Nob1 from Methanobacteriales is an endoribonuclease involved in ribosomal RNA maturation. The site addressed here is one of its helices and the loop just before it, where hydrophobic side chains lie among charged ones.

Target sequence: MKLKKYHKILDSSAFIGGYTPSDEKNYTTPEVTEELKDLKSRILLEKSLEEGKLKIINPKKEYIEKTEKLAEKSGDILRLSKTDKKIIALTLQLKNENKKVMMITDDYSIQNIMKIIKIPFKSVITEGINKIYQWEKICIGCKKRYPPDHPSIQCEICGSKIIKKKRK

The binder is a helical minibinder of 75 residues, starting from: SIEAMVAGNPEAEDYYRRLLPRIRRAYMENRRIRREEAARSGRKTEADLEREDREALAELMRLLRAAVEEFRRNQ

Modelled complex:
Amino acid sequence: MKLKKYHKILDSSAFIGGYTPSDEKNYTTPEVTEELKDLKSRILLEKSLEEGKLKIINPKKEYIEKTEKLAEKSGDILRLSKTDKKIIALTLQLKNENKKVMMITDDYSIQNIMKIIKIPFKSVITEGINKIYQWEKICIGCKKRYPPDHPSIQCEICGSKIIKKKRK
Amino acid sequence: SIEAMVAGNPEAEDYYRRLLPRIRRAYMENRRIRREEAARSGRKTEADLEREDREALAELMRLLRAAVEEFRRNQ
Repeated sequence: MKLKKYHKILDSSAFIGGYTPSDEKNYTTPEVTEELKDLKSRILLEKSLEEGKLKIINPKKEYIEKTEKLAEKSGDILRLSKTDKKIIALTLQLKNENKKVMMITDDYSIQNIMKIIKIPFKSVITEGINKIYQWEKICIGCKKRYPPDHPSIQCEICGSKIIKKKRK
Repeated sequence: SIEAMVAGNPEAEDYYRRLLPRIRRAYMENRRIRREEAARSGRKTEADLEREDREALAELMRLLRAAVEEFRRNQ
């Protein structure tokens, strides 16, 4: 699925999982930015903002209300935080503005809502699993990284052993 | 050093100059949160917290260097 045609909406789990905006069509809410407490995800946020690849938008009240009604009908109202409601509301708002939208999230409650309203979504963890493995091969001598399917145990650069290492 | 990496490259220097305060703020907020949580739990010594500060700073510098390198590649 080609992501570049979509306006991507990112929740907290997208940043925590390391989803890296690659174009200018990435959006989040103030509440998501306030939830990012680990250093790595905060740096990703700031880098993305500085590069012009992320916009922070507060959704209009009418879409927050629509989200609350949707969550009540689905039985998920007690499981959705204020942050979850706001990011879903932003997604609905952008869709109403005739944008092709996709939610980037690992949160099952948000994914379930996206299924109900037929908005495509992508999991960051699933994308890592689709690269098959959160692991790589690395040379113990020069630290050169190799793909997981690299056929040799010997480094092409320095001849040292190549070992399997779990990616961060 | 990152300053040496951007020397003579005005666009990269400007990128680094604008990014650094954002990253420094992120570090300080992360440090404050970690230390507040530790104070509530009482399970960490000052030596533990200082080690964590050093590790976070090293991580910050590594990520900042990577960001500047990526910016230079994409010019």

On the target, the loop includes Lys37 and Asp38, and the helix presents Leu39, Lys40, Arg42, Ile43, Glu46, Lys47, Glu50 and Glu51. Each mutant is compared with the parent, meaning the best design so far. Nothing here was measured experimentally; structures and binding effects alike are computational predictions.

The first mutant changes tyrosine 15 to lysine in binder helix 2, where the tyrosine rests against target Glu51 and hydrogen bonds to it. After this mutation, the binder shows a predicted loss in affinity relative to the parent. The complex cannot be modelled reliably, but the result suggests that a complementary charge does not replace the ring and its hydroxyl.

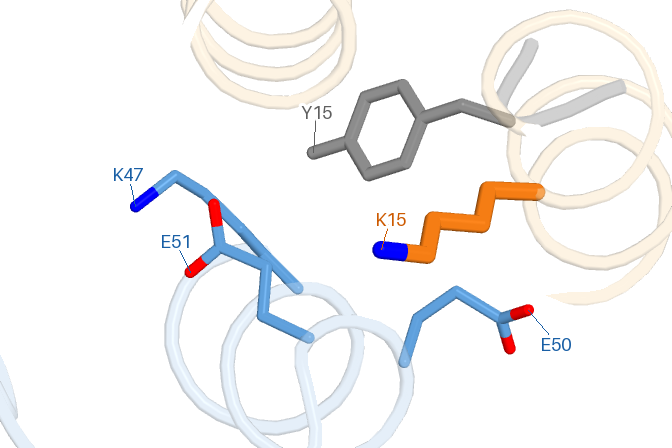
Binder tyrosine 15 to lysine, with the old side chain in gray, the new one in orange, and target Lys47, Glu50 and Glu51 in blue. Dashes in these pictures mark polar contacts in a single prediction; the text counts only contacts that most of the models share.

The same binder contact with target Glu51 is next altered by changing tyrosine 15 to asparagine. Predicted affinity is down. Again there is no dependable binding arrangement to inspect. Asparagine can form hydrogen bonds, but probably lacks the reach and packing surface of tyrosine, which stays.

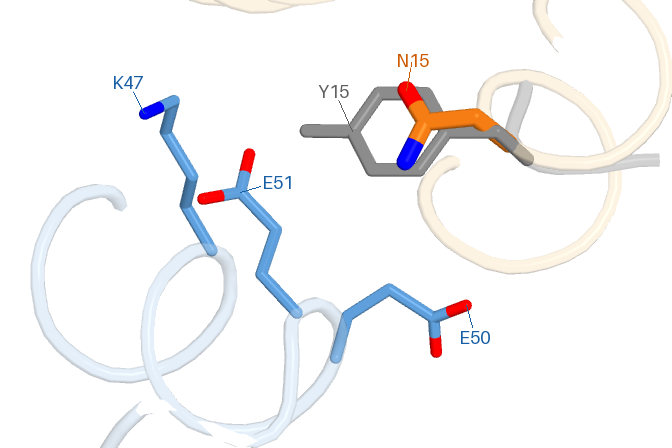
Binder tyrosine 15 to asparagine, beside target Lys47, Glu50 and Glu51.

Further along helix 2, isoleucine 23 to phenylalanine replaces a side chain that lies against target Ile43. With this mutation applied, binding is predicted to be greatly enhanced, and the mutant becomes the parent. The ring meets target Lys47 as well as Ile43, while binder Arg22 picks up target Leu49 and binder Ala26 picks up target Ile43. A broad aromatic face likely covers more nonpolar surface, including the lysine's hydrocarbon stem.

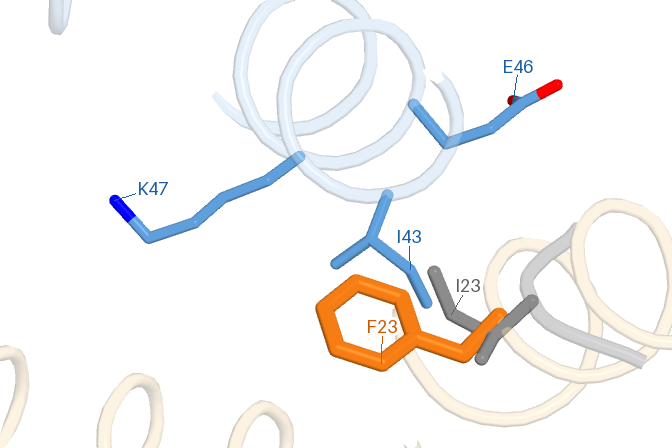
Binder isoleucine 23 to phenylalanine, with target Ile43, Glu46 and Lys47.

In binder helix 3, alanine 67 to arginine replaces a small residue touching target Lys47. In predicted binding, this mutant is severely impaired. It has no trustworthy placement on the target. A long cationic side chain could both crowd and repel the lysine.

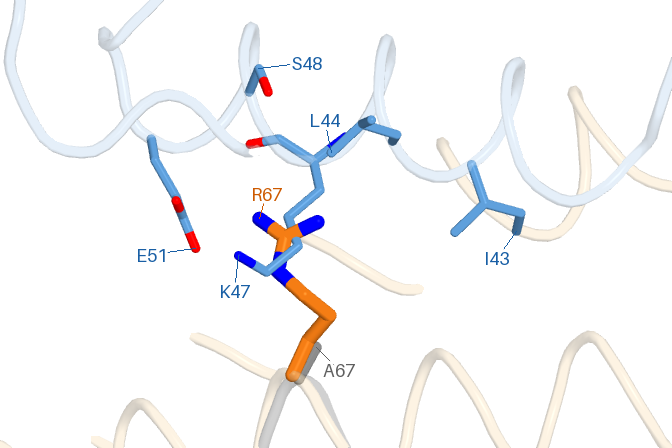
Binder alanine 67 to arginine, overlaid on the parent's pose near target Ile43, Leu44, Lys47, Ser48 and Glu51.

Arginine 22 to alanine, in helix 2, changes a residue that contacts target Glu46, Leu49 and Glu50 and forms salt bridges with the glutamates. Computed binding goes up sharply, and the mutation is carried forward. The alanine touches only target Glu46. Elsewhere, binder Leu63 loses contact with target Lys40, and binder Glu70 loses its salt bridge to target Lys47. These contacts do not explain the gain. Possibly a small, nonpolar, helix-favoring residue lets the helices settle together without the cost of fixing and desolvating an arginine.

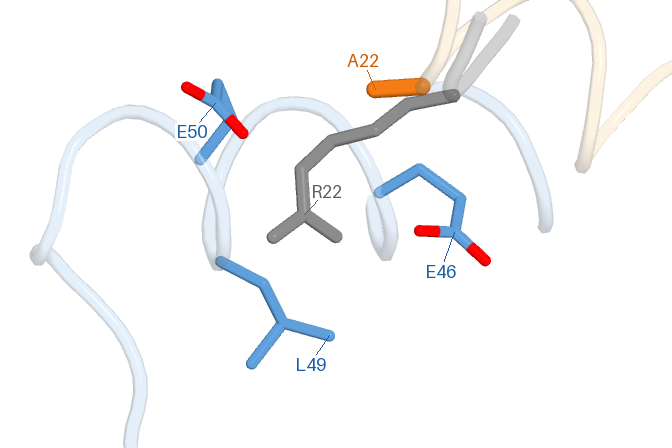
Binder arginine 22 to alanine, with target Glu46, Leu49 and Glu50.

Alanine 22 to serine then adds a hydroxyl to the binder side chain touching target Glu46. The binder is expected to show a large loss in affinity relative to the parent. Serine keeps that contact, and binder Glu70 regains its bridge to target Lys47, so the contacts offer no clear cause. Serine's weaker helix preference or a partly buried hydroxyl may be responsible.

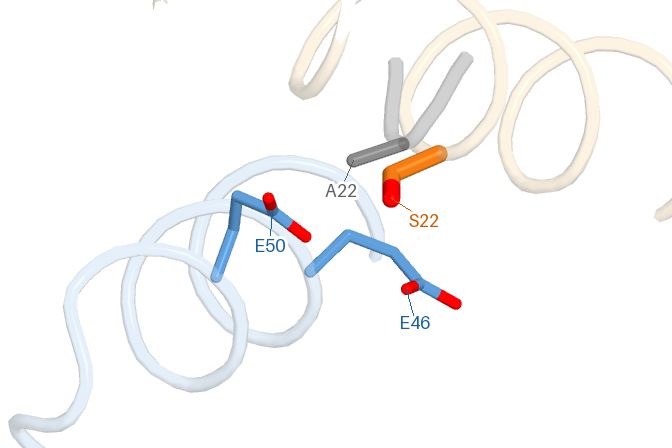
Binder alanine 22 to serine, facing target Glu46 and Glu50.

Phenylalanine 23 to tyrosine modifies the binder ring lying across target Ile43 and Lys47. Predicted affinity is flat, and the parent keeps phenylalanine. Tyrosine has the same partners, suggesting that the ring does the work and the hydroxyl is simply accommodated.

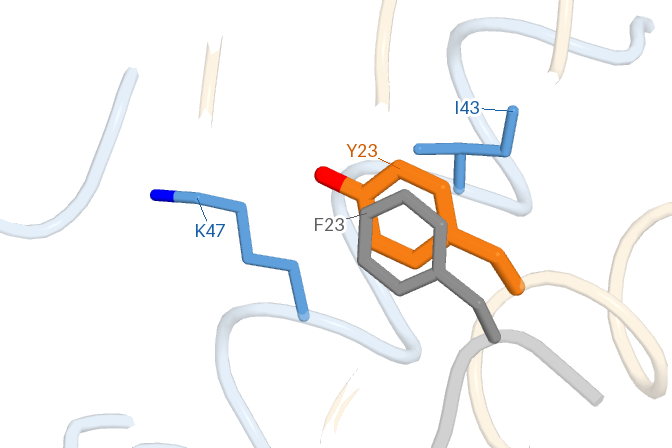
Binder phenylalanine 23 to tyrosine, with target Ile43 and Lys47.

A turn along helix 2, alanine 26 to tyrosine replaces a residue that sits against target Arg42 and Ile43. With tyrosine in place, modelled binding is greatly reduced. No reliable complex emerges. The helices probably approach too closely here to admit a ring in place of a methyl group.

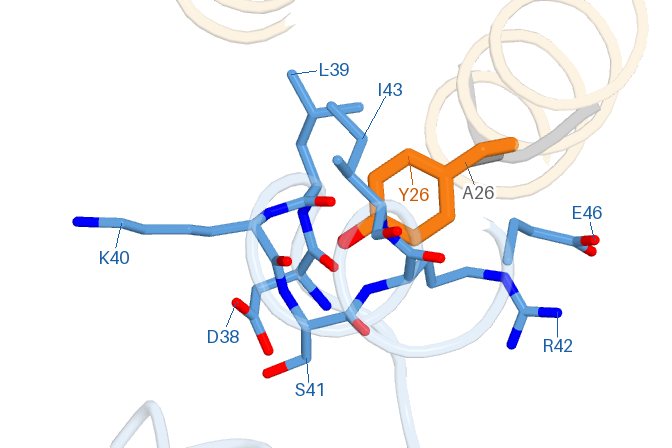
Binder alanine 26 to tyrosine, overlaid on the parent's pose near target Asp38 through Ile43 and Glu46.

Alanine 67 to arginine is now made in the parent carrying Ala22 and Phe23, at the helix 3 position that originally touched target Lys47. The mutant is strongly impaired in predicted binding. Its placement is again uncertain, and the change at binder position 22 apparently does nothing to relieve the suspected crowding or repulsion.

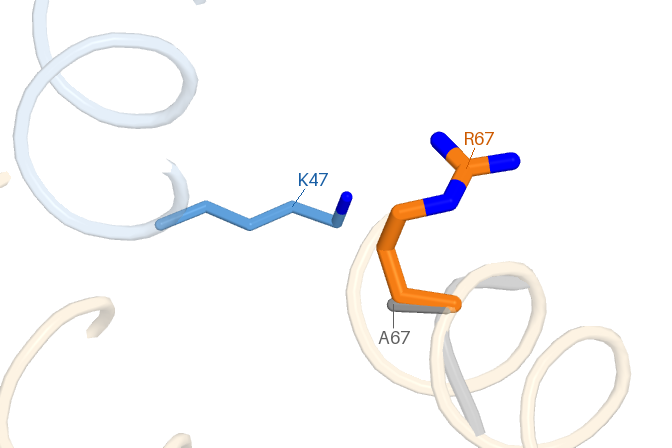
Binder alanine 67 to arginine, overlaid on the parent's pose beside target Lys47.

Also in helix 3, leucine 60 to methionine exchanges a side chain in contact with target Ile43. Predicted binding goes up, and this mutant becomes the parent. Methionine touches the same residue, so no new partner accounts for the gain. Its flexible, unbranched chain may fit more closely around the branched isoleucine.

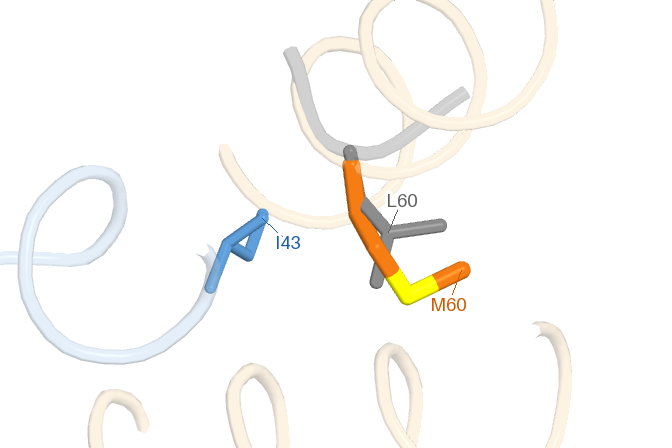
Binder leucine 60 to methionine, against target Ile43.

Alanine 56 to asparagine alters a helix 3 residue that only grazes target Leu39. After this mutation, computed affinity is on a par with the parent's, and alanine stays. Asparagine makes fuller contact with the leucine, but a polar amide presumably gains little against a hydrocarbon surface.

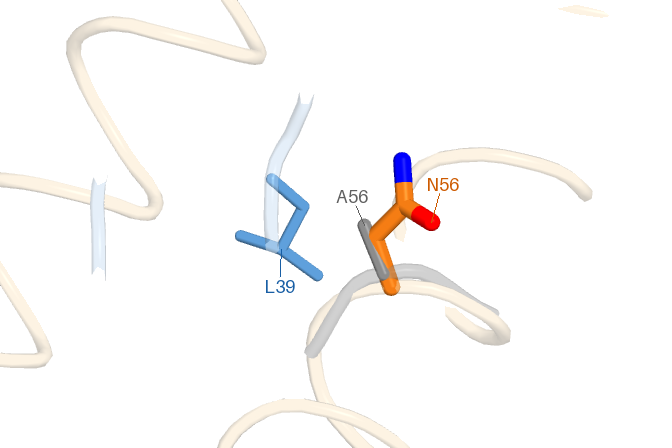
Binder alanine 56 to asparagine near target Leu39, with the parent overlaid on the mutant's pose.

Back in helix 2, arginine 18 to lysine replaces a residue that leans on target Glu50 and forms a salt bridge with it. Predicted affinity is level, and arginine is retained. Lysine keeps the packing without the bridge, which suggests that this ion pair contributes little overall.

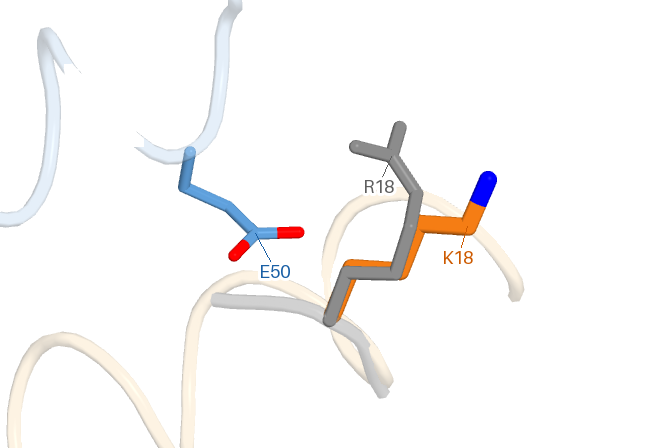
Binder arginine 18 to lysine, with target Glu50.

Glutamate 59 to lysine reverses the charge of a helix 3 residue lying against target Leu39. With this mutation applied, binding is expected to be much weaker. The binder shifts on the target, and the lysine finds no consistent partner. The glutamate may help offset nearby positive charges, such as target Lys40 and binder Arg62, to which a lysine would add.

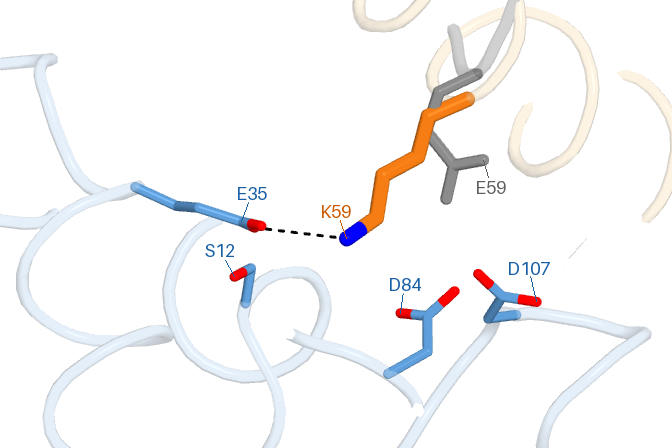
Binder glutamate 59 to lysine, with the parent overlaid on the mutant's pose and target Ser12, Glu35, Asp84 and Asp107 drawn.

Leucine 63 to arginine changes another helix 3 residue resting on target Ile43. In modelled binding, the mutant is badly impaired. No well-defined complex is obtained. Arginine likely brings a charge into the hydrophobic cluster around that isoleucine, close to the like charge of target Lys40.

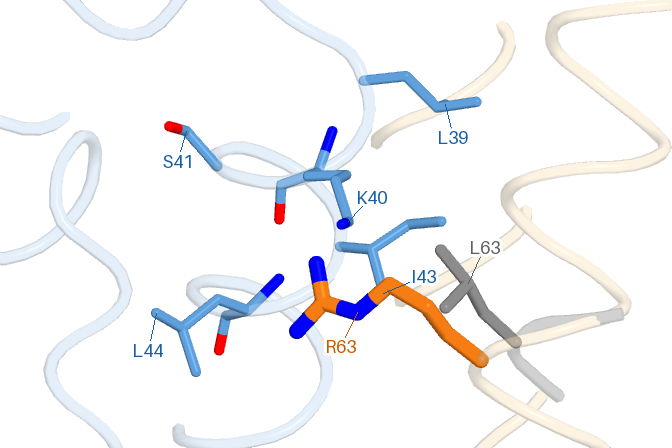
Binder leucine 63 to arginine, overlaid on the parent's pose near target Leu39, Lys40, Ser41, Ile43 and Leu44.

Asparagine 30 to glutamine lengthens a helix 2 side chain that hydrogen bonds to the backbone of target Lys37 and touches target Leu39. Predicted binding stays about the same, so asparagine remains. Glutamine gives up the hydrogen bond and lies against target Asp38 and Leu39, where the added packing may compensate.

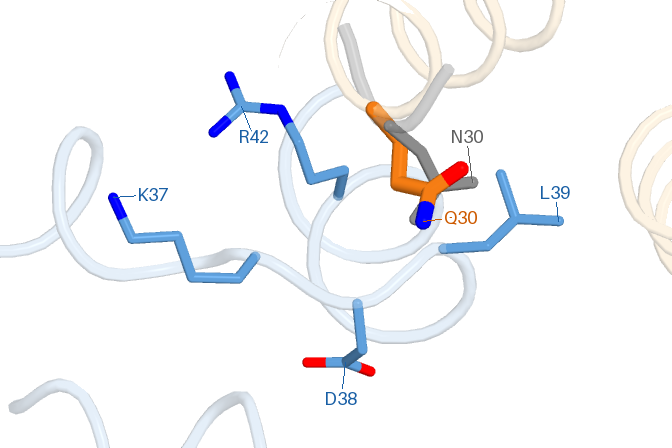
Binder asparagine 30 to glutamine, with target Lys37, Asp38, Leu39 and Arg42.

Phenylalanine 23 to valine replaces the binder ring spanning target Ile43 and Lys47. The binder shows a large predicted loss in affinity relative to the parent. Valine reaches only the isoleucine, although binder Leu63 regains target Lys40 and binder Glu70 again bridges to target Lys47. Like the original isoleucine at this position, valine probably cannot cover the surface that a ring does.

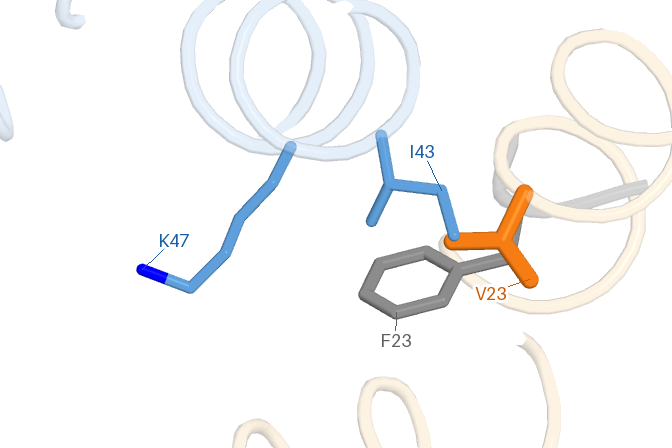
Binder phenylalanine 23 to valine, with target Ile43 and Lys47.

The best design of the series combines arginine 22 to alanine, isoleucine 23 to phenylalanine and leucine 60 to methionine. It is predicted to bind far better than the starting design, and its interface is modelled with confidence.

Final sequence: SIEAMVAGNPEAEDYYRRLLPAFRRAYMENRRIRREEAARSGRKTEADLEREDREALAEMMRLLRAAVEEFRRNQ

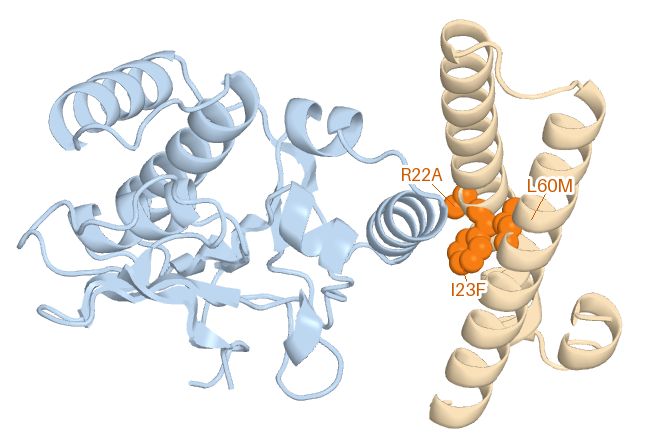
The whole final complex, with the target in pale blue, the binder in pale orange, and side chains that differ from the start as orange spheres.

The predictions favor a binder that surrounds target Ile43 with nonpolar side chains. Binder position 23 wants an aromatic ring, phenylalanine or tyrosine, that also reaches target Lys47, supported by methionine at 60 and leucine at 63. Alanine is favored at binder positions 22 and 26, which face the target helix around Glu46, and binder Tyr15 is worth keeping for its packing and hydrogen bond with target Glu51. There is more latitude at binder positions 18, 30 and 56, which accept lysine, glutamine and asparagine respectively.

In the binder, the predictions argue against arginine at 63 or 67, lysine in place of Glu59, a bulky ring at 26, arginine or serine at 22, branched aliphatic residues at 23, and lysine or asparagine at 15. Although the site is highly charged, extra salt bridges are a poor guide to predicted affinity, and close nonpolar fit appears to matter more.